The target is the beta-lactamase hydrolase-like protein phosphatase-like domain-containing protein from Nostocales, possibly just one domain of it.

Target sequence: MHTIKKINNDLSICGQIDPEELKQLADEGYKSVLNLRSPDEQGFQDSEELDIQLLGLQYAHLPTKITEINPQIALQIFQKITELPKPTLIHCDSAVRAIAMVLMYIATKQGMCLEEAFKQAENLGLLENFVNVKS

Starting minibinder: QTIQERLERRFARRLGRIFRKIRKKIKRGELSYEEKMKYIRKMFKALLEYLEKLFENEDEEEEFDIEEILEAVRFMLSFIFAIMAQ

In silico complex, binder last:
């Protein structure tokens, strides 16, 4: 069984899920799955969408290559995460893309505080101090 | 110091090197669209490598603090926001 990591009450991440383990997602109360793998990745599970839908879960597929990630793609992923019924499991091959997107999503939704902090950091030159040239 | 603290400092230094290369252009609004995407992708790559190393070391003697990881992500997003606001 691939390890599922719960990030908060709404969002979990993992790597590629074996087909025999998909049933456990329904048993654990997940309502949706977001798959970030491109179909040309080795080990992509062609039957995953149908299998998840047969379990009564909502499925979304946003193919994302690490080398092609940009803010527009990230915003599409964030919009999909917002839309999907919770709890949602986000997965890729090794979980690293999924973790990155979920953490950025969480930080972005808390962004009202980030905007104020960013303004203060810029006013005080803290962005330059984040660059640790002398340590 | 913890593994998490060491990996966080490495991530911060990579972000800092990227930002230092472009900070004058950010202030002047002189980044082209392609320069913006280039540097944002470098920051995403740095984030992915940081997270990969954290999770490779998750079961060692230290437990990782998710709030500290979120703070590091927020700092990266501050740089990305500055680039995108041009």
């Amino acid at each position: 069984m691939h390890t599922i990591k719960k990030i908060n009450n709404d969002l979990s991440i993992c790597g590629q899920i074996d087909p025999e383990e998909l049933k456990q997602l329904a048993d654990e109360g997940y309502k949706s799955v977001l798959n970030l793998r491109s179909p040309d990745e080795q080990g992509f599970q062609d039957s995953e969408e149908l299998d998840i839908q047969l379990l009564g879960l909502q499925y979304a597929h946003l193919p994302t290559k690490i080398t092609e990630i940009n803010p527009q793609i990230a915003l599409q992923i964030f919009q999909k995460i917002t839309e999907l019924p919770k709890p949602t499991l986000i997965h890729c091959d090794s979980a690293v893309r999924a973790i990155a997107m979920v953490l950025m999503y969480i930080a972005t939704k808390q962004g009202m505080c980030l905007e104020e902090a960013f303004k203060q950091a810029e006013n005080l030159g803290l962005l330059e101090n984040f660059v640790n040239v002398k340590s | 110091q913890t593994i998490q603290e060491r990996l966080e400092r490495r991530f911060a230094r990579r972000l800092g090197r990227i930002f230092r290369k472009i900070r004058k252009k950010i202030k002047r609004g002189e980044l082209s669209y392609e320069e913006k995407m280039k540097y944002i992708r470098k920051m995403f790559k740095a984030l992915l490598e940081y997270l990969e190393k954290l999770f490779e070391n998750e079961d060692e003697e230290e437990e990782f603090d998710i709030e500290e990881i979120l703070e590091a992500v927020r700092f990266m997003l501050s740089f990305i926001f500055a680039i995108m606001a041009q």

All structures and outcomes here were predicted by computer, and none was measured in an experiment.

## Trial 1: position 76

M76A was strongly disfavored by the calculation. In the starting design, which served as the first parent, Met76 on the binder's third helix packed against target Met104. With alanine there, no reliable binding pose emerged. Removing most of a long, flexible, nonpolar side chain probably left a gap at the interface or within the binder.

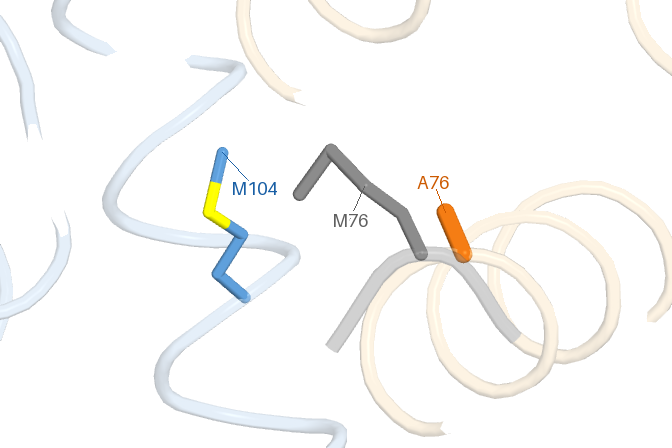
M76A beside target Met104, with the old side chain gray, the new one orange and target residues blue. In every panel, a dashed line is a polar contact in that particular model; the text goes by what most predictions agree on, which may be fewer bonds.

## Trial 2: positions 20 and 44

The calculation strongly disfavored R20E/F44Q. Binder Arg20, on the first helix, had only grazed target Val131, whereas Phe44, on the second, had packed against target Ile69, Asn70 and Met104. The variant could not be placed with confidence. Trading an interface aromatic ring for a polar amide is the likelier cause, but the charge reversal at position 20 was never tested separately.

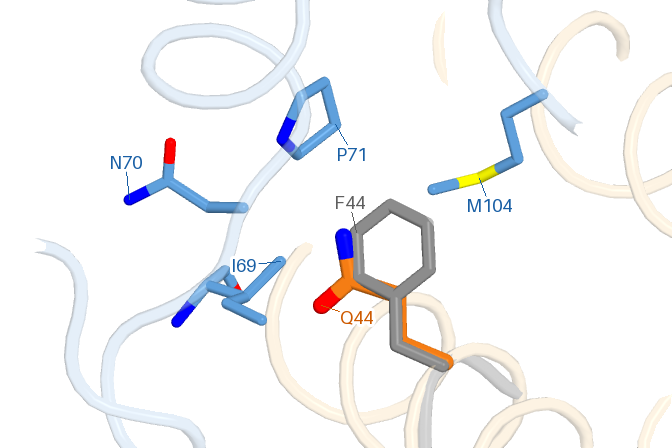
F44Q, laid onto the parent's pose, with target Ile69, Asn70, Pro71 and Met104.

## Trial 3: position 15

L15W was heavily disfavored. Leu15, on the binder's first helix, had no consistent contact with the target, yet tryptophan left the complex without a dependable pose. Lost contacts cannot explain this, though the bulky ring may have disturbed packing among the binder's helices.

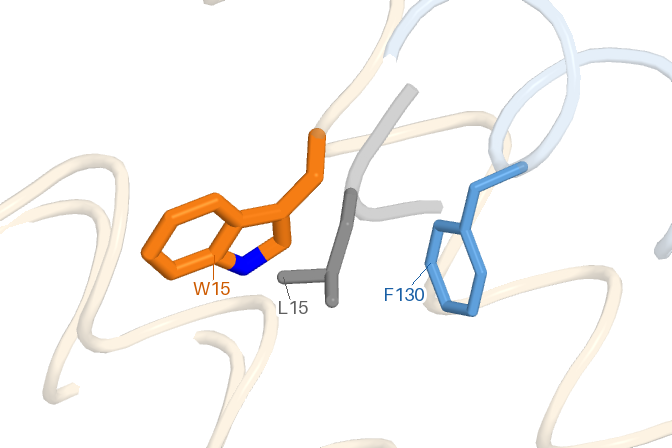
L15W near target Phe130.

## Trial 4: position 33

Y33E was favored by the calculation, and the variant became the parent. Neither tyrosine nor glutamate at this position on the binder's second helix touched the target consistently, and binder Arg23 stopped packing against target Glu128. The contacts do not account for the gain. Glutamate often suits the start of a helix, so the effect may have been on the binder's own fold.

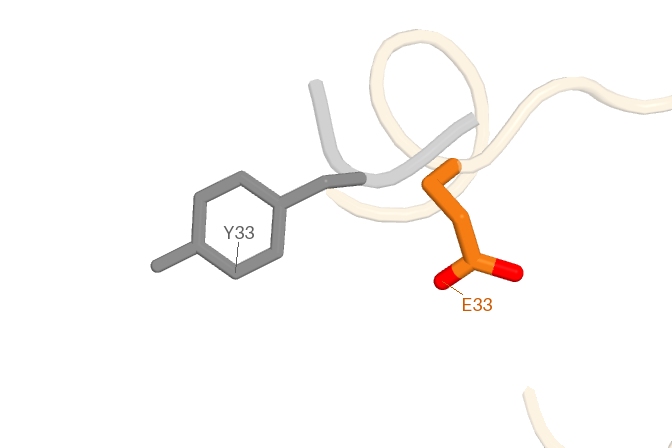
Y33E, with no target residue close enough to be drawn.

## Trial 5: position 27

The calculation was indifferent to K27L, so the parent stayed. Lys27, on the binder's first helix, had formed a salt bridge with target Glu128 in the starting design but had no lasting contact in this parent. Leucine made none either. Elsewhere, binder Leu51 picked up target Leu103 without noticeable benefit.

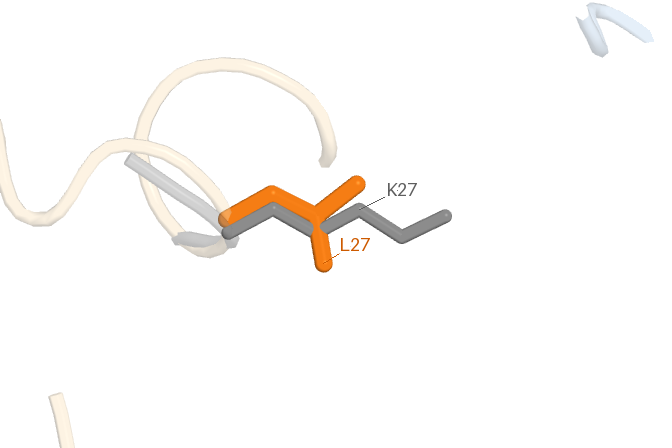
K27L, with the old binder laid onto the new pose and no target residue within drawing range.

## Trial 6: position 81

F81A was strongly disfavored. Phe81, on the binder's third helix, had rested against target Leu114, Ala117 and Phe118, while alanine reached only Phe118. A methyl group probably offered too little nonpolar bulk here, whether for covering the target or for supporting the binder's own packing.

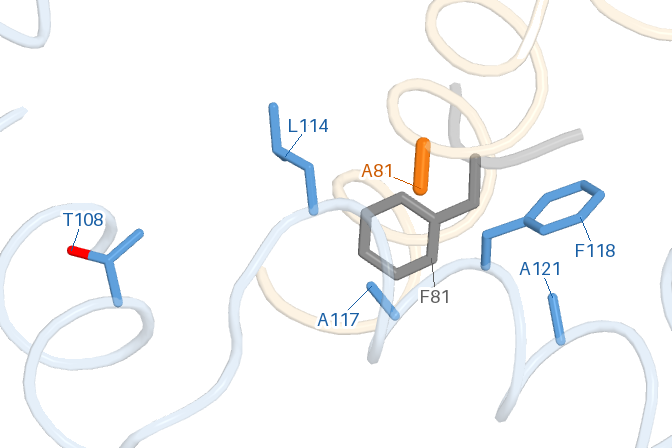
F81A with target Thr108, Leu114, Ala117, Phe118 and Ala121.

## Trial 7: position 74

The calculation strongly favored R74K, which was carried forward. In the parent, Arg74 on the binder's third helix only brushed target Ala107. Lysine packed against target Ala107 and Met112 and formed a hydrogen bond with Gln110. Both side chains are positive, so shape probably mattered: lysine's slim chain can lie along nonpolar groups while its tip reaches a polar partner.

Other contacts moved too. Binder Phe55, Ile69 and Leu70 gained target Val96, Leu103 and Ala107, respectively, while binder Leu47 lost target Met104 and binder Glu52 lost target Val96.

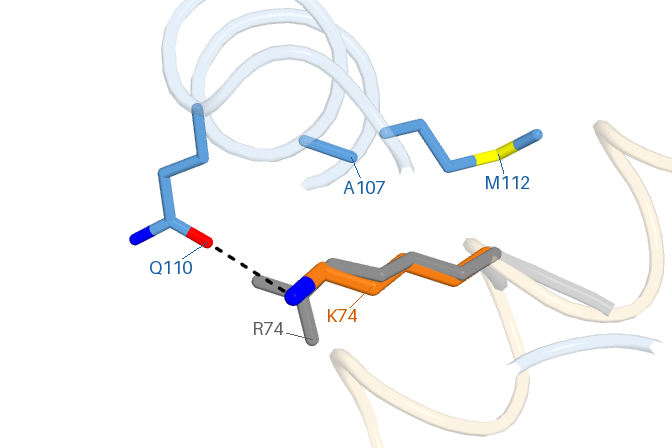
R74K with target Ala107, Gln110 and Met112, the old binder laid onto the new pose.

## Trial 8: position 47

L47F was disfavored by the calculation. Leu47, on the binder's second helix, had packed against target Ala100, and phenylalanine reached Met104 as well. The pose shifted, however. Binder Phe44 gave up target Asn70 for Ala100 and Met101, and binder Ala12 met target Leu126. The larger ring may have pushed the helices into a poorer fit, a reminder that added contacts need not improve a design.

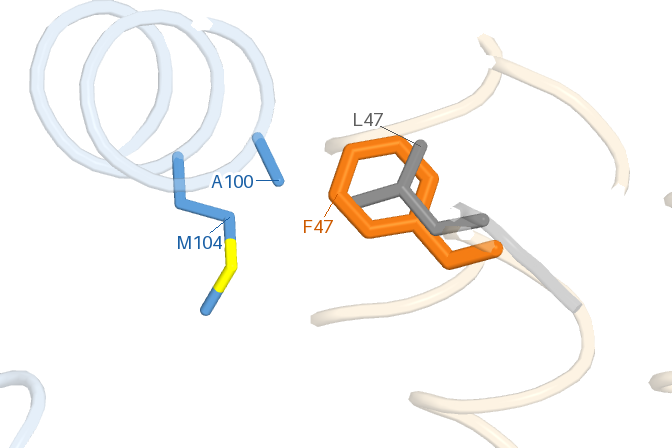
L47F with target Ala100 and Met104.

## Trial 9: positions 37 and 48

M37E/L48F was favored, and both changes, on the binder's second helix, passed into the parent. Met37 had packed against target Pro71, whereas glutamate had no regular partner. Leu48 had touched target Ile66 and Val96, and phenylalanine instead lay against target Ile66, Ile69 and Ala100.

The pose shifted, bringing binder Phe19 onto target Leu127 and binder Leu51 and Glu52 onto target Val96. An aromatic ring plausibly suits this nonpolar patch, but neither change was tried alone, so the credit cannot be assigned.

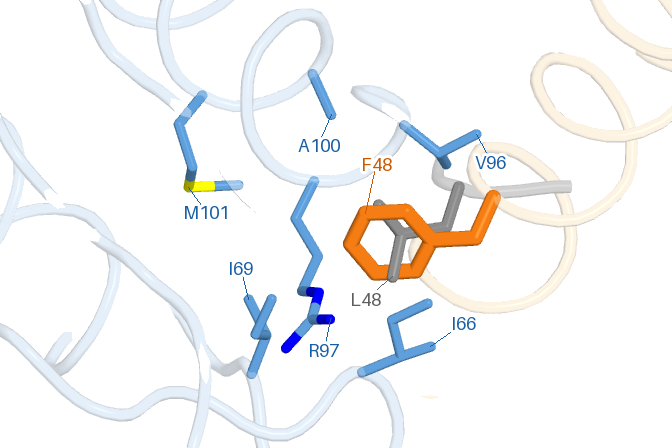
L48F with target Ile66, Ile69, Val96, Arg97, Ala100 and Met101.

## Trial 10: position 41

R41Q was neither favored nor disfavored, and it was not kept. Arg41, on the binder's second helix, had formed a hydrogen bond with the backbone of target Thr67. Glutamine bonded to the backbone of target Ile69 instead, and binder Phe55 gained target Ser94. One backbone bond apparently stood in for another, with no need for a positive charge.

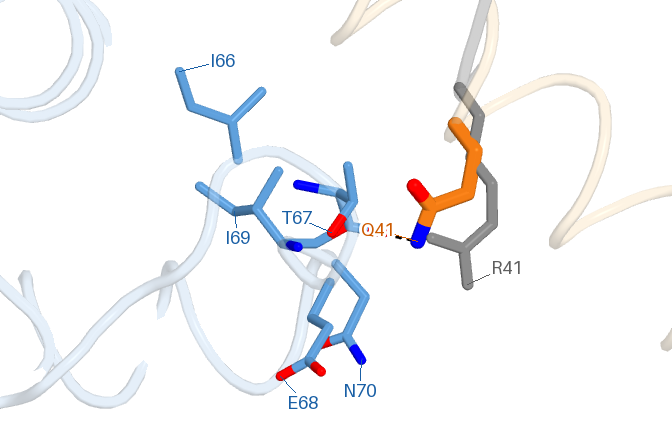
R41Q beside target residues Ile66 through Asn70.

## Trial 11: position 48

The calculation disfavored F48Y. Tyrosine kept the binder phenylalanine's contacts with target Ile66, Ile69 and Ala100 and added Arg97. Binder Phe64 gained target Lys5 and binder Met76 regained target Met104, but binder Leu51 and Glu52 lost target Val96, and binder Ala12 lost target Phe130. The extra hydroxyl may have been awkward to accommodate in a largely nonpolar site, displacing its neighbors.

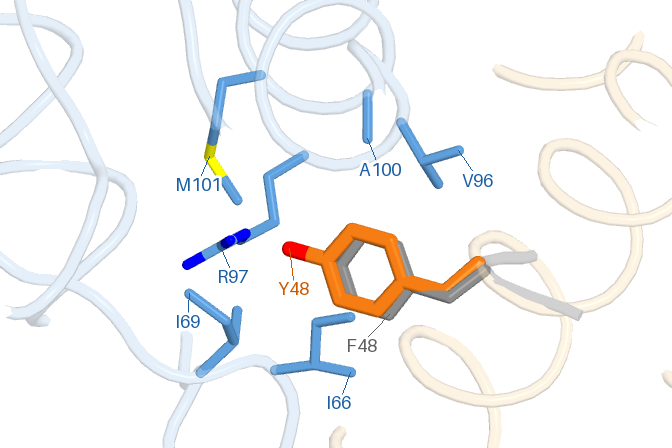
F48Y with target Ile66, Ile69, Val96, Arg97, Ala100 and Met101.

## Trial 12: position 85

A85S made no real difference to the calculation, and the parent was retained. Neither small side chain, near the end of the binder's third helix, engaged the target steadily, which probably explains the tolerance. New contacts from binder Lys27 to target Glu122 and from binder Phe48 to target Val96 brought no evident advantage.

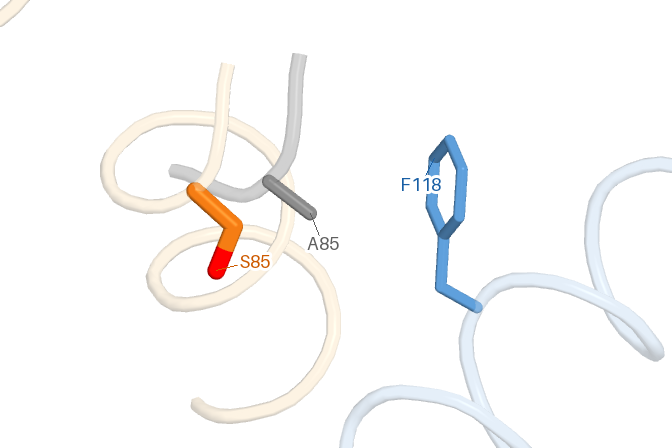
A85S near target Phe118.

## Trial 13: position 51

L51K was sharply disfavored. Leu51, on the binder's second helix, had nestled against target Val96, Ile99 and Ala100, and with lysine no trustworthy pose was found. Burying a charge among these nonpolar groups would strip it of water without supplying a partner, a likely reason for the result.

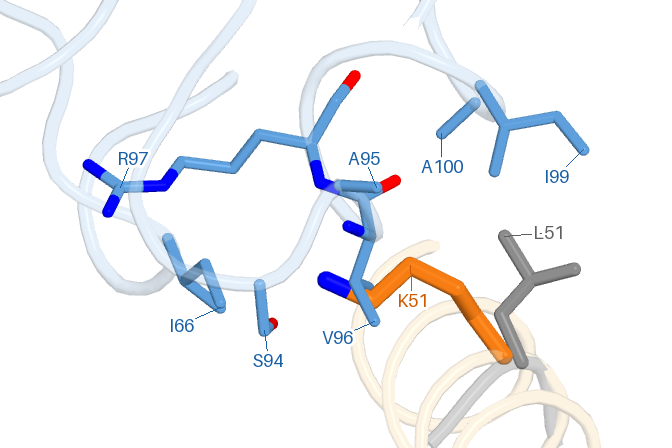
L51K, laid onto the parent's pose, with target Ile66, Ser94, Ala95, Val96, Arg97, Ile99 and Ala100.

## Trial 14: positions 73 and 84

The calculation strongly disfavored V73A/M84L. On the binder's third helix, Val73 had packed against target Leu103 and Met104, and Met84 against target Pro71. The variant's placement was left uncertain. Alanine may have opened a cavity, or branched leucine may have fitted less well than methionine, and this trial could not separate the two.

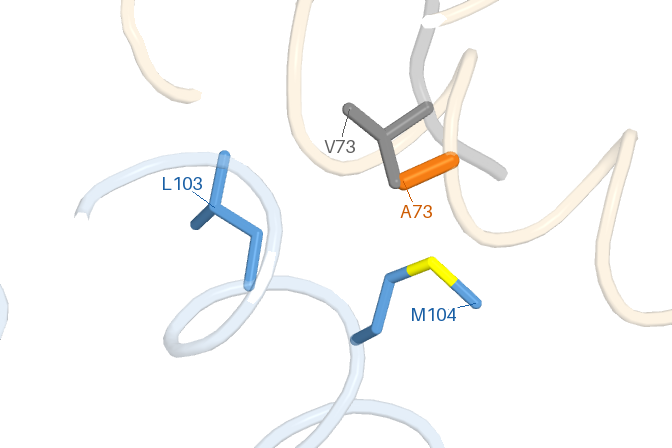
V73A with target Leu103 and Met104.

## Trial 15: position 81

F81L came out about level with the parent and was not adopted. Binder Phe81 by now lay against target Met112 and Ala117. Leucine held no consistent target contact, and binder Ala12 lost target Phe130. Those contacts therefore seemed dispensable. Set beside F81A, this suggests that nonpolar bulk mattered more than the ring itself, although the two trials had different parents.

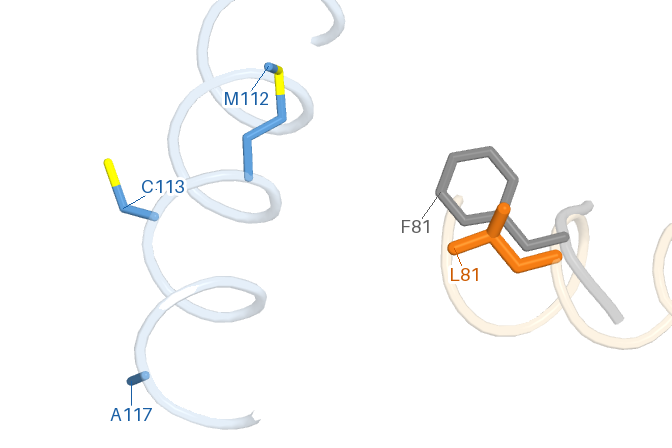
F81L with target Met112, Cys113 and Ala117.

## Trial 16: position 70

L70E was disfavored by the calculation. Leu70, on the binder's third helix, had covered target Leu103, Ile106 and Ala107, but glutamate scarcely reached Leu103. Binder Lys74 also lost its hydrogen bond to target Gln110, and binder Ala12 and Phe79 lost target Phe130 and Leu127, respectively. A carboxylate probably matched this oily surface poorly and loosened the surrounding fit.

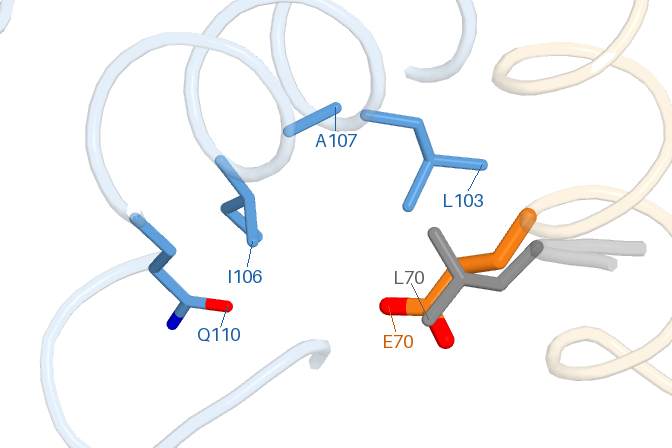
L70E with target Leu103, Ile106, Ala107 and Gln110.

## Trial 17: position 27

The calculation showed no preference between K27I and the parent, which stayed. Like lysine and leucine before it, isoleucine made no lasting contact with the target, and binder Ala12 lost target Phe130 at no apparent cost. Position 27 seemed to contribute little to the interface.

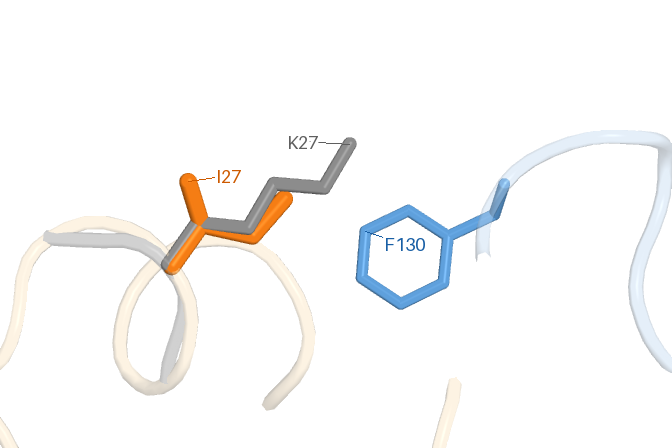
K27I with target Phe130, the old binder laid onto the new pose.

## The resulting design

The best design overall was the variant from trial 9, carrying Y33E/M37E/L48F/R74K. The calculation strongly favored it over the starting design and predicted its interface with confidence.

Final sequence: QTIQERLERRFARRLGRIFRKIRKKIKRGELSEEEKEKYIRKMFKALFEYLEKLFENEDEEEEFDIEEILEAVKFMLSFIFAIMAQ

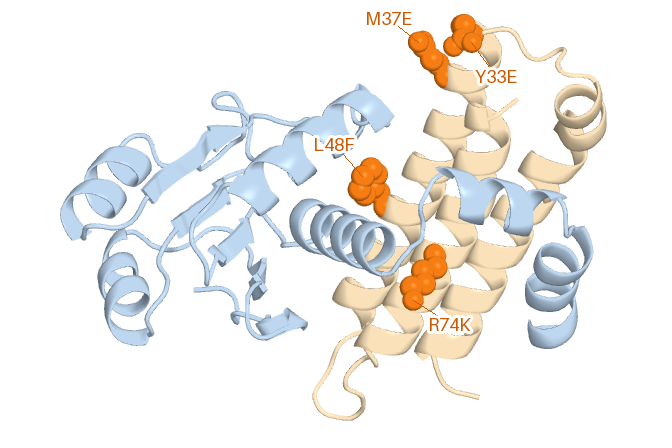
The final complex, with the target pale blue, the binder pale orange and side chains that differ from the start as orange spheres.

## What the predictions favor

The predictions favor nonpolar coverage of the target helix running from Val96 to Ala107, along with neighboring target Ile66, Ile69 and Pro71. On the binder's second helix, this means leucine at 47 and 51 and phenylalanine at 44 and 48. On the third, it means leucine at 70, methionine at 76 and a sizable nonpolar side chain at 81, with Val73 and Met84 best left in place. Support for positions 44, 48, 73 and 84 rests partly or wholly on paired changes.

Polar groups are favored around this core. Lysine at binder position 74, reaching target Gln110, gave the largest predicted gain. Either arginine or glutamine served at binder position 41 against the target backbone. Glutamate was favored at 33 without touching the target, while 27 and 85 tolerated the changes tried.

The predictions argue against a charge at binder positions 51 or 70, alanine at 76 or 81, tyrosine at 48, phenylalanine at 47 and tryptophan at 15.